Biochemist: The target is a subtilisin inhibitor-like protein from Kineococcus, with this sequence: MSSSASPSGPVSASATGSSVTVTVDDGNGGRQTWELSCSADGVVAGDHPDAQNACAAIAAAKKPWAPVPKDAACTMIYGGPQTATVKGTWDGVDVDAAFNREDGCEIARWDRIAPLLQPGTPAGRGGSGGGT

The starting nanobody is: QVQLQESGGGLVQAGGSLRLSCAKSGRTSSIVIMGWFRQAPGKEREFVAAILLDEGRTNYADSVKGRFTILRDKGMNTAYLQMNSLEPEDTAVYYCAAYDVNEGPFDPFSFWGQGTQVTVSS

Here is the predicted structure of the unmutated complex.
């Protein structure tokens, strides 16, 4: 730990560096923006409507922010007009990720963290509550 | 793991119909897309059709549009490929494939069946 203890101020939820701004566009003129902070202890903060499930989904996802490689062989199946961006910091690492549902790879990438991008929608691994 | 079992292949005359089935088993709750591919002798494997299991959206290769239909049962454990107006050029080994969101974000079809032969005689 650095000796400069200066960042111990009022923003305790982001002290470990997991705080993101999520913007979701439904493709029909609707746009929502939420703030989400997730601590290692499971404490959530911000105004995201499904914060607990969103934090859990991100933590469970392998490389949730990585873009689909340009040479990936993705099934050309359309999943809807929705797009999203996530910006901030996760576990101390900068996040600037964009999401869409334009092909099978992008759909899968979206569905892994669905609670973040579509509050109330279970992540793609068997629905809400760990296969409920 | 996920296991895929194809059935329904065989010999059929040109103009005929055949229905392939692919049943998935094992830990399948994170399978979001099922699809069919085919490989003719001496050719690369090519996409045939895919279905988004939850929403039912589909996509088809141009060569089969209007002739083939991909379907799923309500339990979402089985995908079907209804093949109508078959032509000799449809002769190939047909493979079922499944996309599991948990197996890797960038390998869209991580599970494959062993294939079933379809032969269309002229």
């Amino acid at each position: 730990m650095s000796s400069s203890a200066s960042p111990s101020g009022p923003v305790s939820a982001s002290a470990t560096g997991s705080s993101v701004t999520v913007t979701v566009d439904d493709g029909n003129g609707g746009r929502q923006t939420w703030e989400l902070s997730c601590s290692a202890d499971g404490v959530v903060a911000g105004d995201h409507p499904d914060a607990q499930n969103a934090c859990a989904a991100i933590a469970a996802a392998k490389k949730p922010w990585a873009p689909v490689p340009k040479d990936a062989a993705c099934t050309m199946i359309y999943g809807g007009p929705q797009t999203a961006t996530v910006k901030g910091t996760w576990d101390g690492v900068d996040v600037d990720a964009a999401f869409n549902r334009e092909d099978g790879c992008e759909i899968a990438r979206w569905d892994r963290i669905a609670p973040l991008l579509q509050p109330g929608t279970p992540a793609g691994r068997g629905g809400s509550g760990g296969g409920t | 793991q996920v296991q895929l079992q194809e059935s329904g292949g065989g010999l059929v005359q040109a103009g005929g119909s055949l229905r392939l089935s692919c049943a998935k088993s094992g830990r399948t709750s994170s399978i979001v897309i099922m699809g069919w591919f085919r490989q003719a002798p001496g050719k690369e494997r090519e996409f045939v059709a895919a279905i988004l299991l939850d929403e039912g959206r589909t996509n088809y290769a141009d060569s089969v549009k209007g002739r083939f239909t991909i379907l799923r049962d309500k339990g979402m454990n089985t995908a079907y490929l209804q093949m109508n107006s078959l032509e000799p050029e449809d002769t190939a080994v047909y493979y079922c494939a499944a996309y599991d969101v948990n197996e890797g974000p960038f390998d869209p079809f991580s599970f494959w069946g062993q294939g079933t032969q379809v032969t269309v005689s002229s």

Structural biologist: Every structure and every change in binding we discuss is computed, and none is measured.

Biochemist: Numbering each chain sequentially, what does I33M in the binder's CDR1 do?

Structural biologist: Predicted binding is weaker. The swap replaces a branched side chain with a more flexible one, but neither design settles into a reliable pose, so no contact explains the loss.

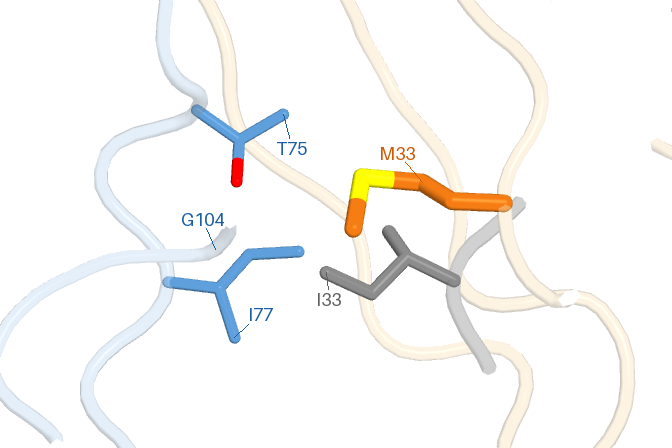
Binder swap I33M near target T75, I77 and G104, with the old side chain gray, the new one orange and target residues blue. Here and below, any dashes link polar atoms that lie close in one sampled model; the discussion ignores those that don't recur across predictions.

Biochemist: What about V101E, in CDR3?

Structural biologist: Predicted affinity is lower. A small hydrophobic residue becomes an acid, though with the binder's placement uncertain I can't say what that charge meets.

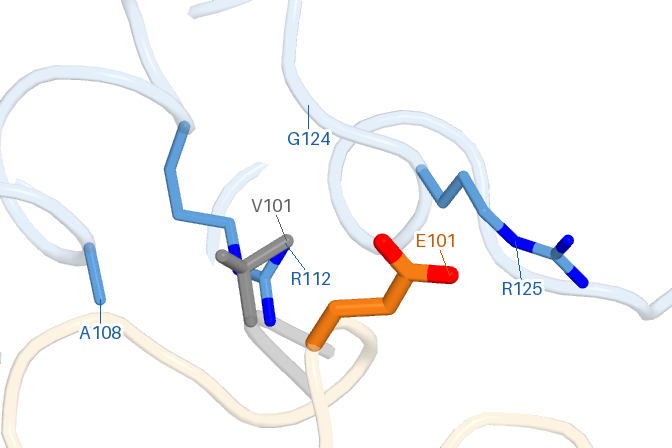
Binder swap V101E with target A108, R112, G124 and R125.

Biochemist: And Y99R with F106P, both in CDR3?

Structural biologist: The pair gives weaker predicted binding. The loop gives up aromatic rings for a positive charge and a stiffer backbone. There is still no dependable pose, and the effects can't be separated.

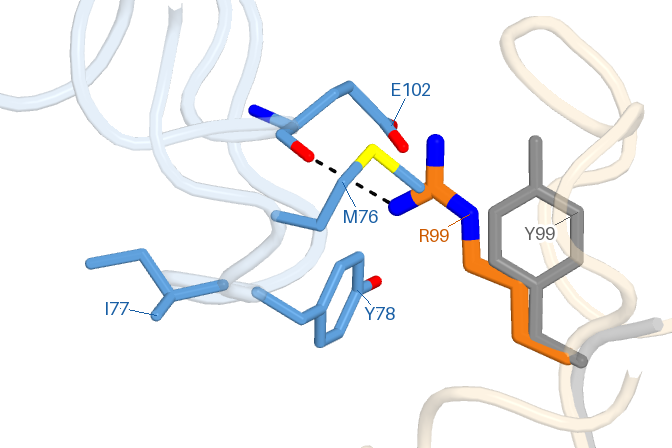
Binder swap Y99R with target M76, I77, Y78 and E102, the old binder laid onto the new pose.

Biochemist: Back in CDR1, how does I33S fare?

Structural biologist: Predicted affinity drops. Small, polar serine does worse than isoleucine, as methionine did, and again the model is too uncertain to show why.

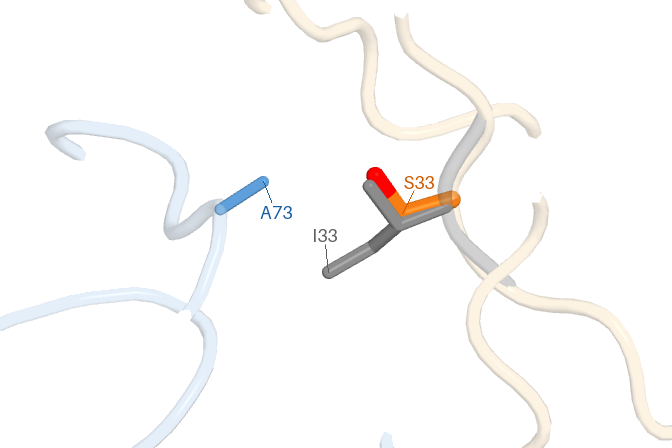
Binder swap I33S with target A73, the old binder laid onto the new pose.

Biochemist: What happens with A50Y, in CDR2?

Structural biologist: Binding is predicted to be weaker. A large ring replaces a methyl group without bringing a trustworthy pose, so the starting sequence remains the parent.

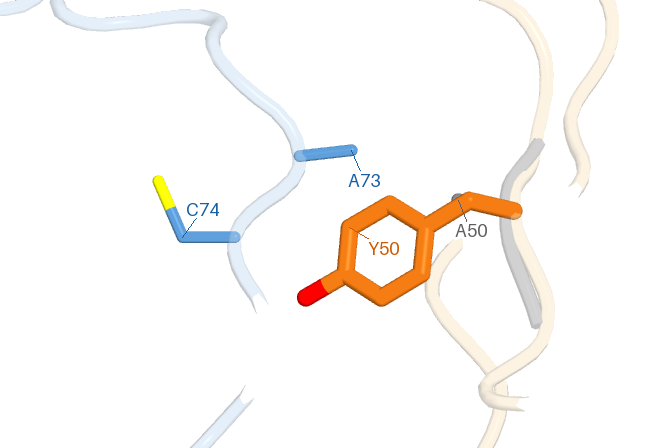
Binder swap A50Y with target A73 and C74, the old binder laid onto the new pose.

Biochemist: How about E55S in CDR2 with G104Q in CDR3?

Structural biologist: Predicted binding is stronger, and this becomes the parent. A credible pose emerges, although neither new residue touches the target steadily. Removing a charge or restraining a flexible loop might help indirectly, but neither swap can be credited alone.

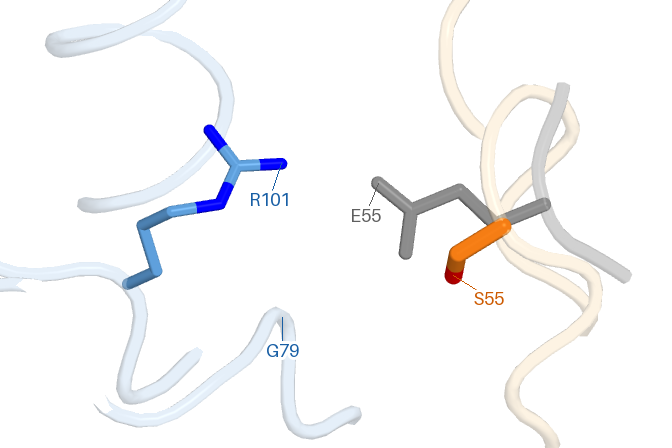
Binder swap E55S with target G79 and R101.

Biochemist: On that parent, what do S29F in CDR1 and N59V in CDR2 do?

Structural biologist: They raise predicted affinity, and both are kept. Binder S29 had a backbone hydrogen bond with target G126, whereas F29 only grazes the target loop from A123 to G126. Binder N59 lay against target M76 and hydrogen-bonded to its backbone; V59 gives up that bond but rests on both M76 and I77. Binder F109 loses contact with target T75. Valine plausibly suits that hydrophobic patch, though this design doesn't isolate it.

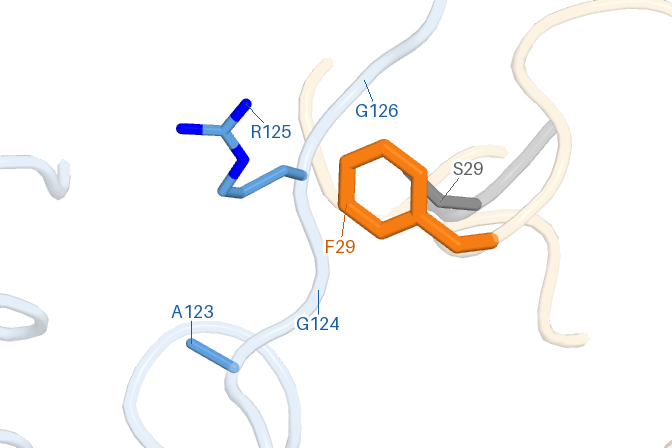
Binder swap S29F with target A123, G124, R125 and G126.

Biochemist: What about Y99W in CDR3?

Structural biologist: Predicted binding is far weaker. The binder's tyrosine sat against G104 and A108 on a target helix, and with tryptophan there is no longer a reliable pose. I infer that the larger ring doesn't fit so close to the helix.

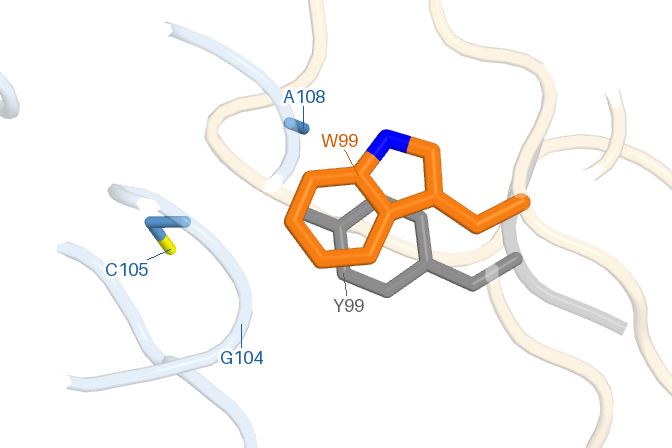
Binder swap Y99W with target G104, C105 and A108.

Biochemist: And V32I in CDR1?

Structural biologist: Predicted affinity rises, making this the parent. The pose shifts: binder V32 leaned on target D111, while I32 lies against I107 and A108. Those nonpolar helix residues are probably better partners for a hydrocarbon side chain than the acid was.

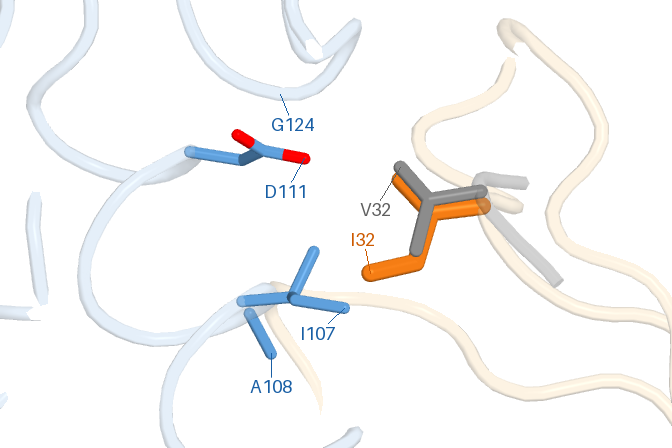
Binder swap V32I with target I107, A108, D111 and G124.

Biochemist: How does Y99R do by itself?

Structural biologist: It gives much lower predicted affinity. The tyrosine's fit against target G104 and A108 gives way to an uncertain pose. A long, charged side chain may be hard to accommodate against these small, uncharged residues.

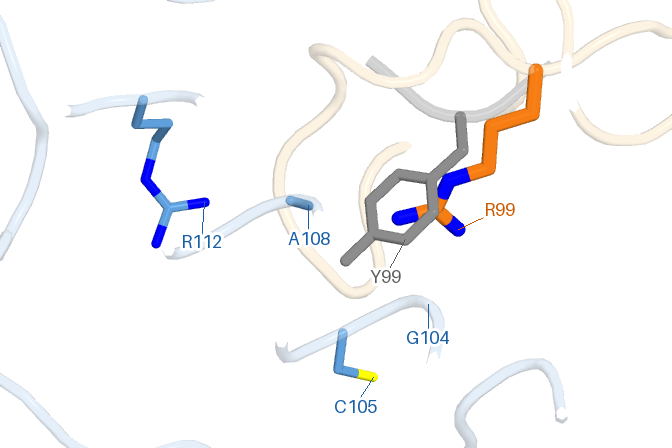
Binder swap Y99R with target G104, C105, A108 and R112.

Biochemist: And Y99Q at the same position?

Structural biologist: Predicted binding strengthens, and the swap is carried forward. Where tyrosine simply packed, binder Q99 hydrogen-bonds to target T75 and the backbone of target G104. Binder P105 also settles against target P69 and A72, with a backbone hydrogen bond to A73. In exchange, binder I32 leaves target I107 and binder L52 leaves target I77. The site seems to prefer a slim, neutral hydrogen-bonding group, which would also fit the tryptophan and arginine results.

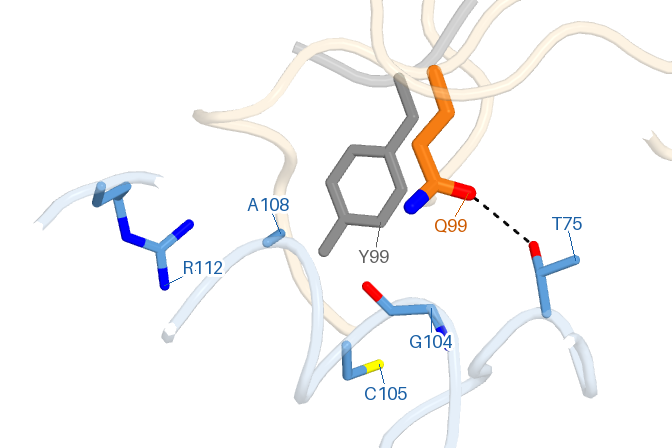
Binder swap Y99Q with target T75, G104, C105, A108 and R112.

Biochemist: What comes of V101A with Q104Y, both in CDR3?

Structural biologist: Predicted affinity is lower. Binder V101 touched target A108, D111, R112 and G124, and its backbone hydrogen-bonded to R112; alanine keeps only A108. Binder Y104 reaches target K63, where glutamine had no steady partner, and I32 and L52 recover their lost contacts. However, Q99 loses its bond to target T75, and P105 its hold on target A72 and A73. CDR3 appears less well seated, through either swap or both.

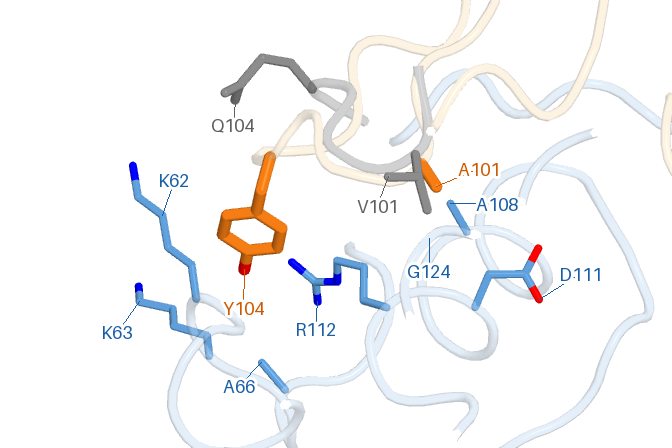
Binder swaps V101A and Q104Y with target K62, K63, A66, A108, D111, R112 and G124.

Biochemist: How about I33L in CDR1 with D54S in CDR2?

Structural biologist: Together they weaken predicted binding. Binder I33 only brushed target I77 and G104, while leucine presses on T75 and I77. Position 54 just skims the target's tail near G126 either way. Meanwhile binder R57 loses target G79, Q99 loses its bond to target T75, and F109, which touches T75 in the parent, comes away. Leucine may crowd its neighbors there, though it isn't tested alone.

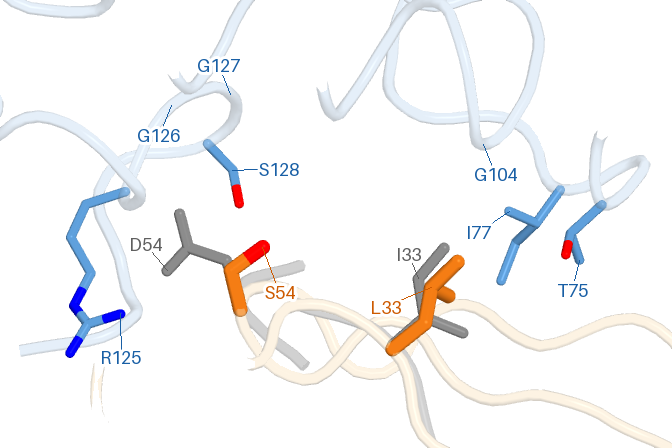
Binder swaps D54S and I33L with target T75, I77, G104, R125, G126, G127 and S128.

Biochemist: What if D54S comes with R57G, also in CDR2?

Structural biologist: Predicted affinity is about the same, and the parent stays. Binder R57 lay against target Y78 and G79, whereas glycine hardly reaches I77. S54 is peripheral, near target R101 and R125. Binder L52 regains target I77, which may compensate, or the arginine's contacts may simply contribute little.

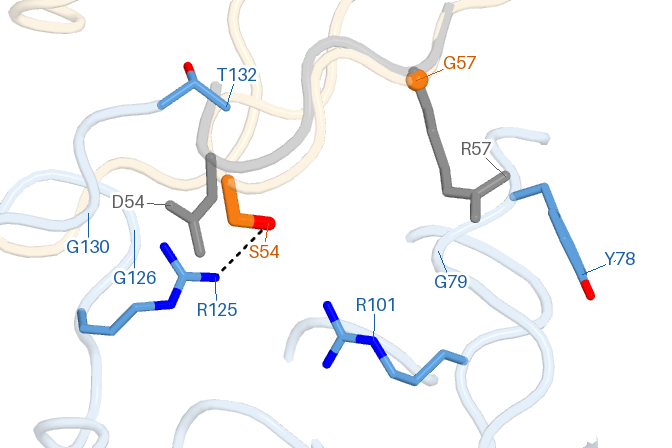
Binder swaps R57G and D54S with target Y78, G79, R101, R125, G126, G130 and T132.

Biochemist: And I31V in CDR1 with V101A?

Structural biologist: Weaker binding is predicted. Binder position 31 goes from no steady contact to grazing target G126 and G127. A101 keeps target A108 and the backbone bond to R112, but loses valine's broader packing. Gains at binder S30, I32 and L52 accompany the loss of Q99's bond to target T75 and P105's packing on target P69 and A72. Both designs with A101 lose ground, suggesting that valine helps seat CDR3, though each includes another swap.

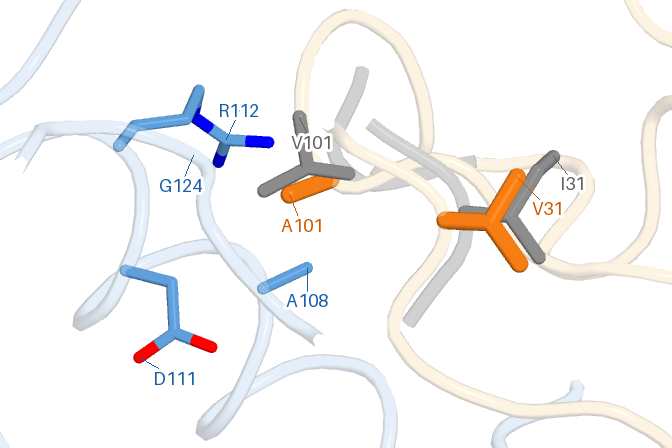
Binder swaps V101A and I31V with target A108, D111, R112 and G124.

Biochemist: What does the reversal V59N do?

Structural biologist: It lowers predicted affinity. Asparagine restores the hydrogen bond to the backbone of target M76 and still lies against that residue, but loses I77. Binder I33 picks up target T75 and I77, evidently without making up the difference. This swap stands alone, so it supports valine here, probably because covering the hydrophobic pair is worth more than the bond.

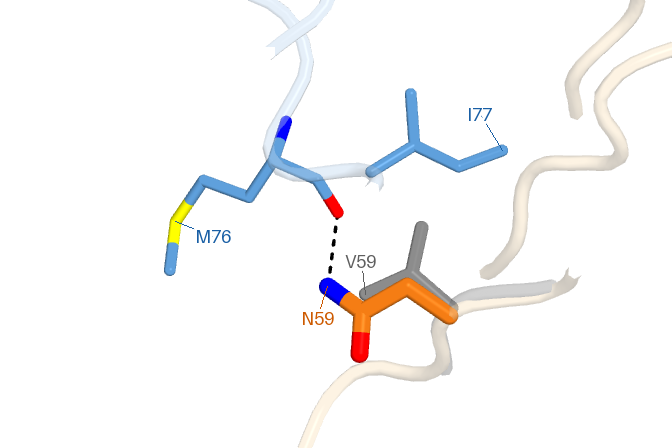
Binder swap V59N with target M76 and I77.

Biochemist: How does D54S fare with F106G in CDR3?

Structural biologist: Predicted binding is essentially unchanged, so neither is kept. Binder F106 covered target P69, D71 and A72, while glycine only brushes A73, and S54 stays at the margin. Binder F29 gains a backbone hydrogen bond to target R125, and L52 regains target I77. Those gains may offset the missing ring, or it may matter less than its contacts suggest.

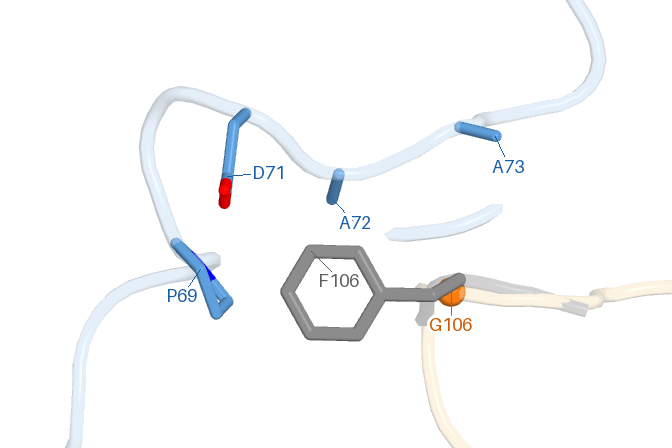
Binder swap F106G with target P69, D71, A72 and A73.

Biochemist: What about I32V with D54L?

Structural biologist: Predicted affinity falls sharply. In the parent, binder I32 rests on target A108 and D54 skims target G126 and G127; with both swaps, the pose becomes unreliable. Earlier parents held a pose with V32, so leucine at 54 may contribute, but the contacts can't apportion the loss.

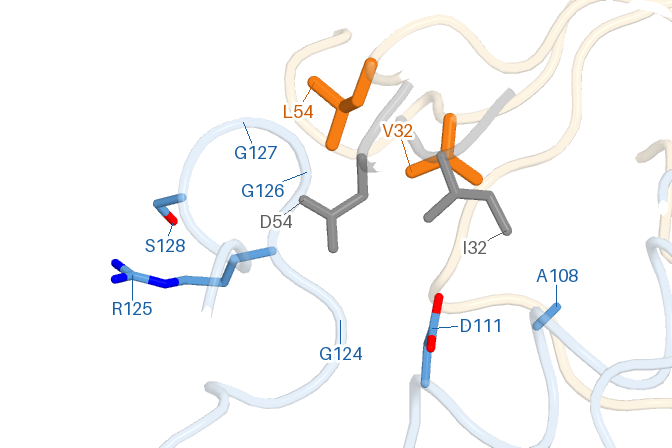
Binder swaps D54L and I32V with target A108, D111, G124, R125, G126, G127 and S128.

Biochemist: Which design comes out best overall?

Structural biologist: The one that introduced Y99Q, carrying S29F, V32I, E55S, N59V and G104Q as well. Its predicted binding is far stronger than the start's, and its interface is modelled with confidence. Its sequence is: QVQLQESGGGLVQAGGSLRLSCAKSGRTFSIIIMGWFRQAPGKEREFVAAILLDSGRTVYADSVKGRFTILRDKGMNTAYLQMNSLEPEDTAVYYCAAQDVNEQPFDPFSFWGQGTQVTVSS

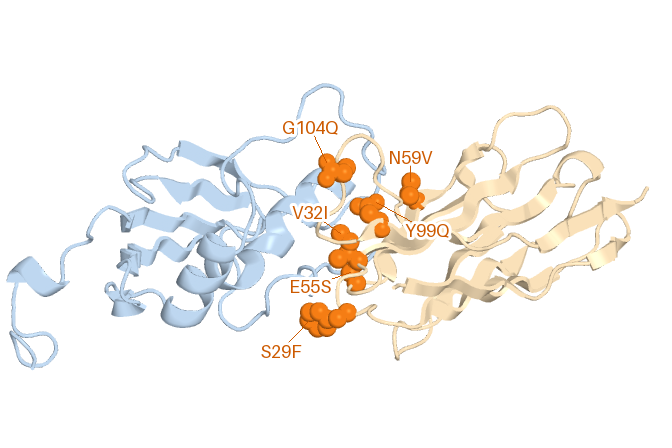
The whole final complex, with the target pale blue, the binder pale orange and side chains that differ from the start as orange spheres.

Biochemist: So what does this target want from a binder?

Structural biologist: The predictions favor compact hydrophobic side chains around a neutral hydrogen-bonding residue. Binder Q99 links target T75 to the backbone of target G104. Along the target helix, binder I32 rests on A108, L52 on I107, and V101 spans A108, D111 and R112. Binder V59 covers target M76 and I77, while P105, P108 and F109 line the target loop from P69 to T75. Of these, single swaps directly support glutamine at 99, isoleucine at 32 and valine at 59. Binder R57 and F106 also make contact, but each can become glycine alongside D54S with little predicted change.

The predictions disfavor tryptophan or arginine at binder position 99 and asparagine at 59. More tentatively, they argue against shrinking or charging V101, replacing I33, or pairing L54 with V32. Above all, they favor keeping CDR3 seated, since new contacts elsewhere repeatedly fail to make up for designs losing the bond between binder Q99 and target T75.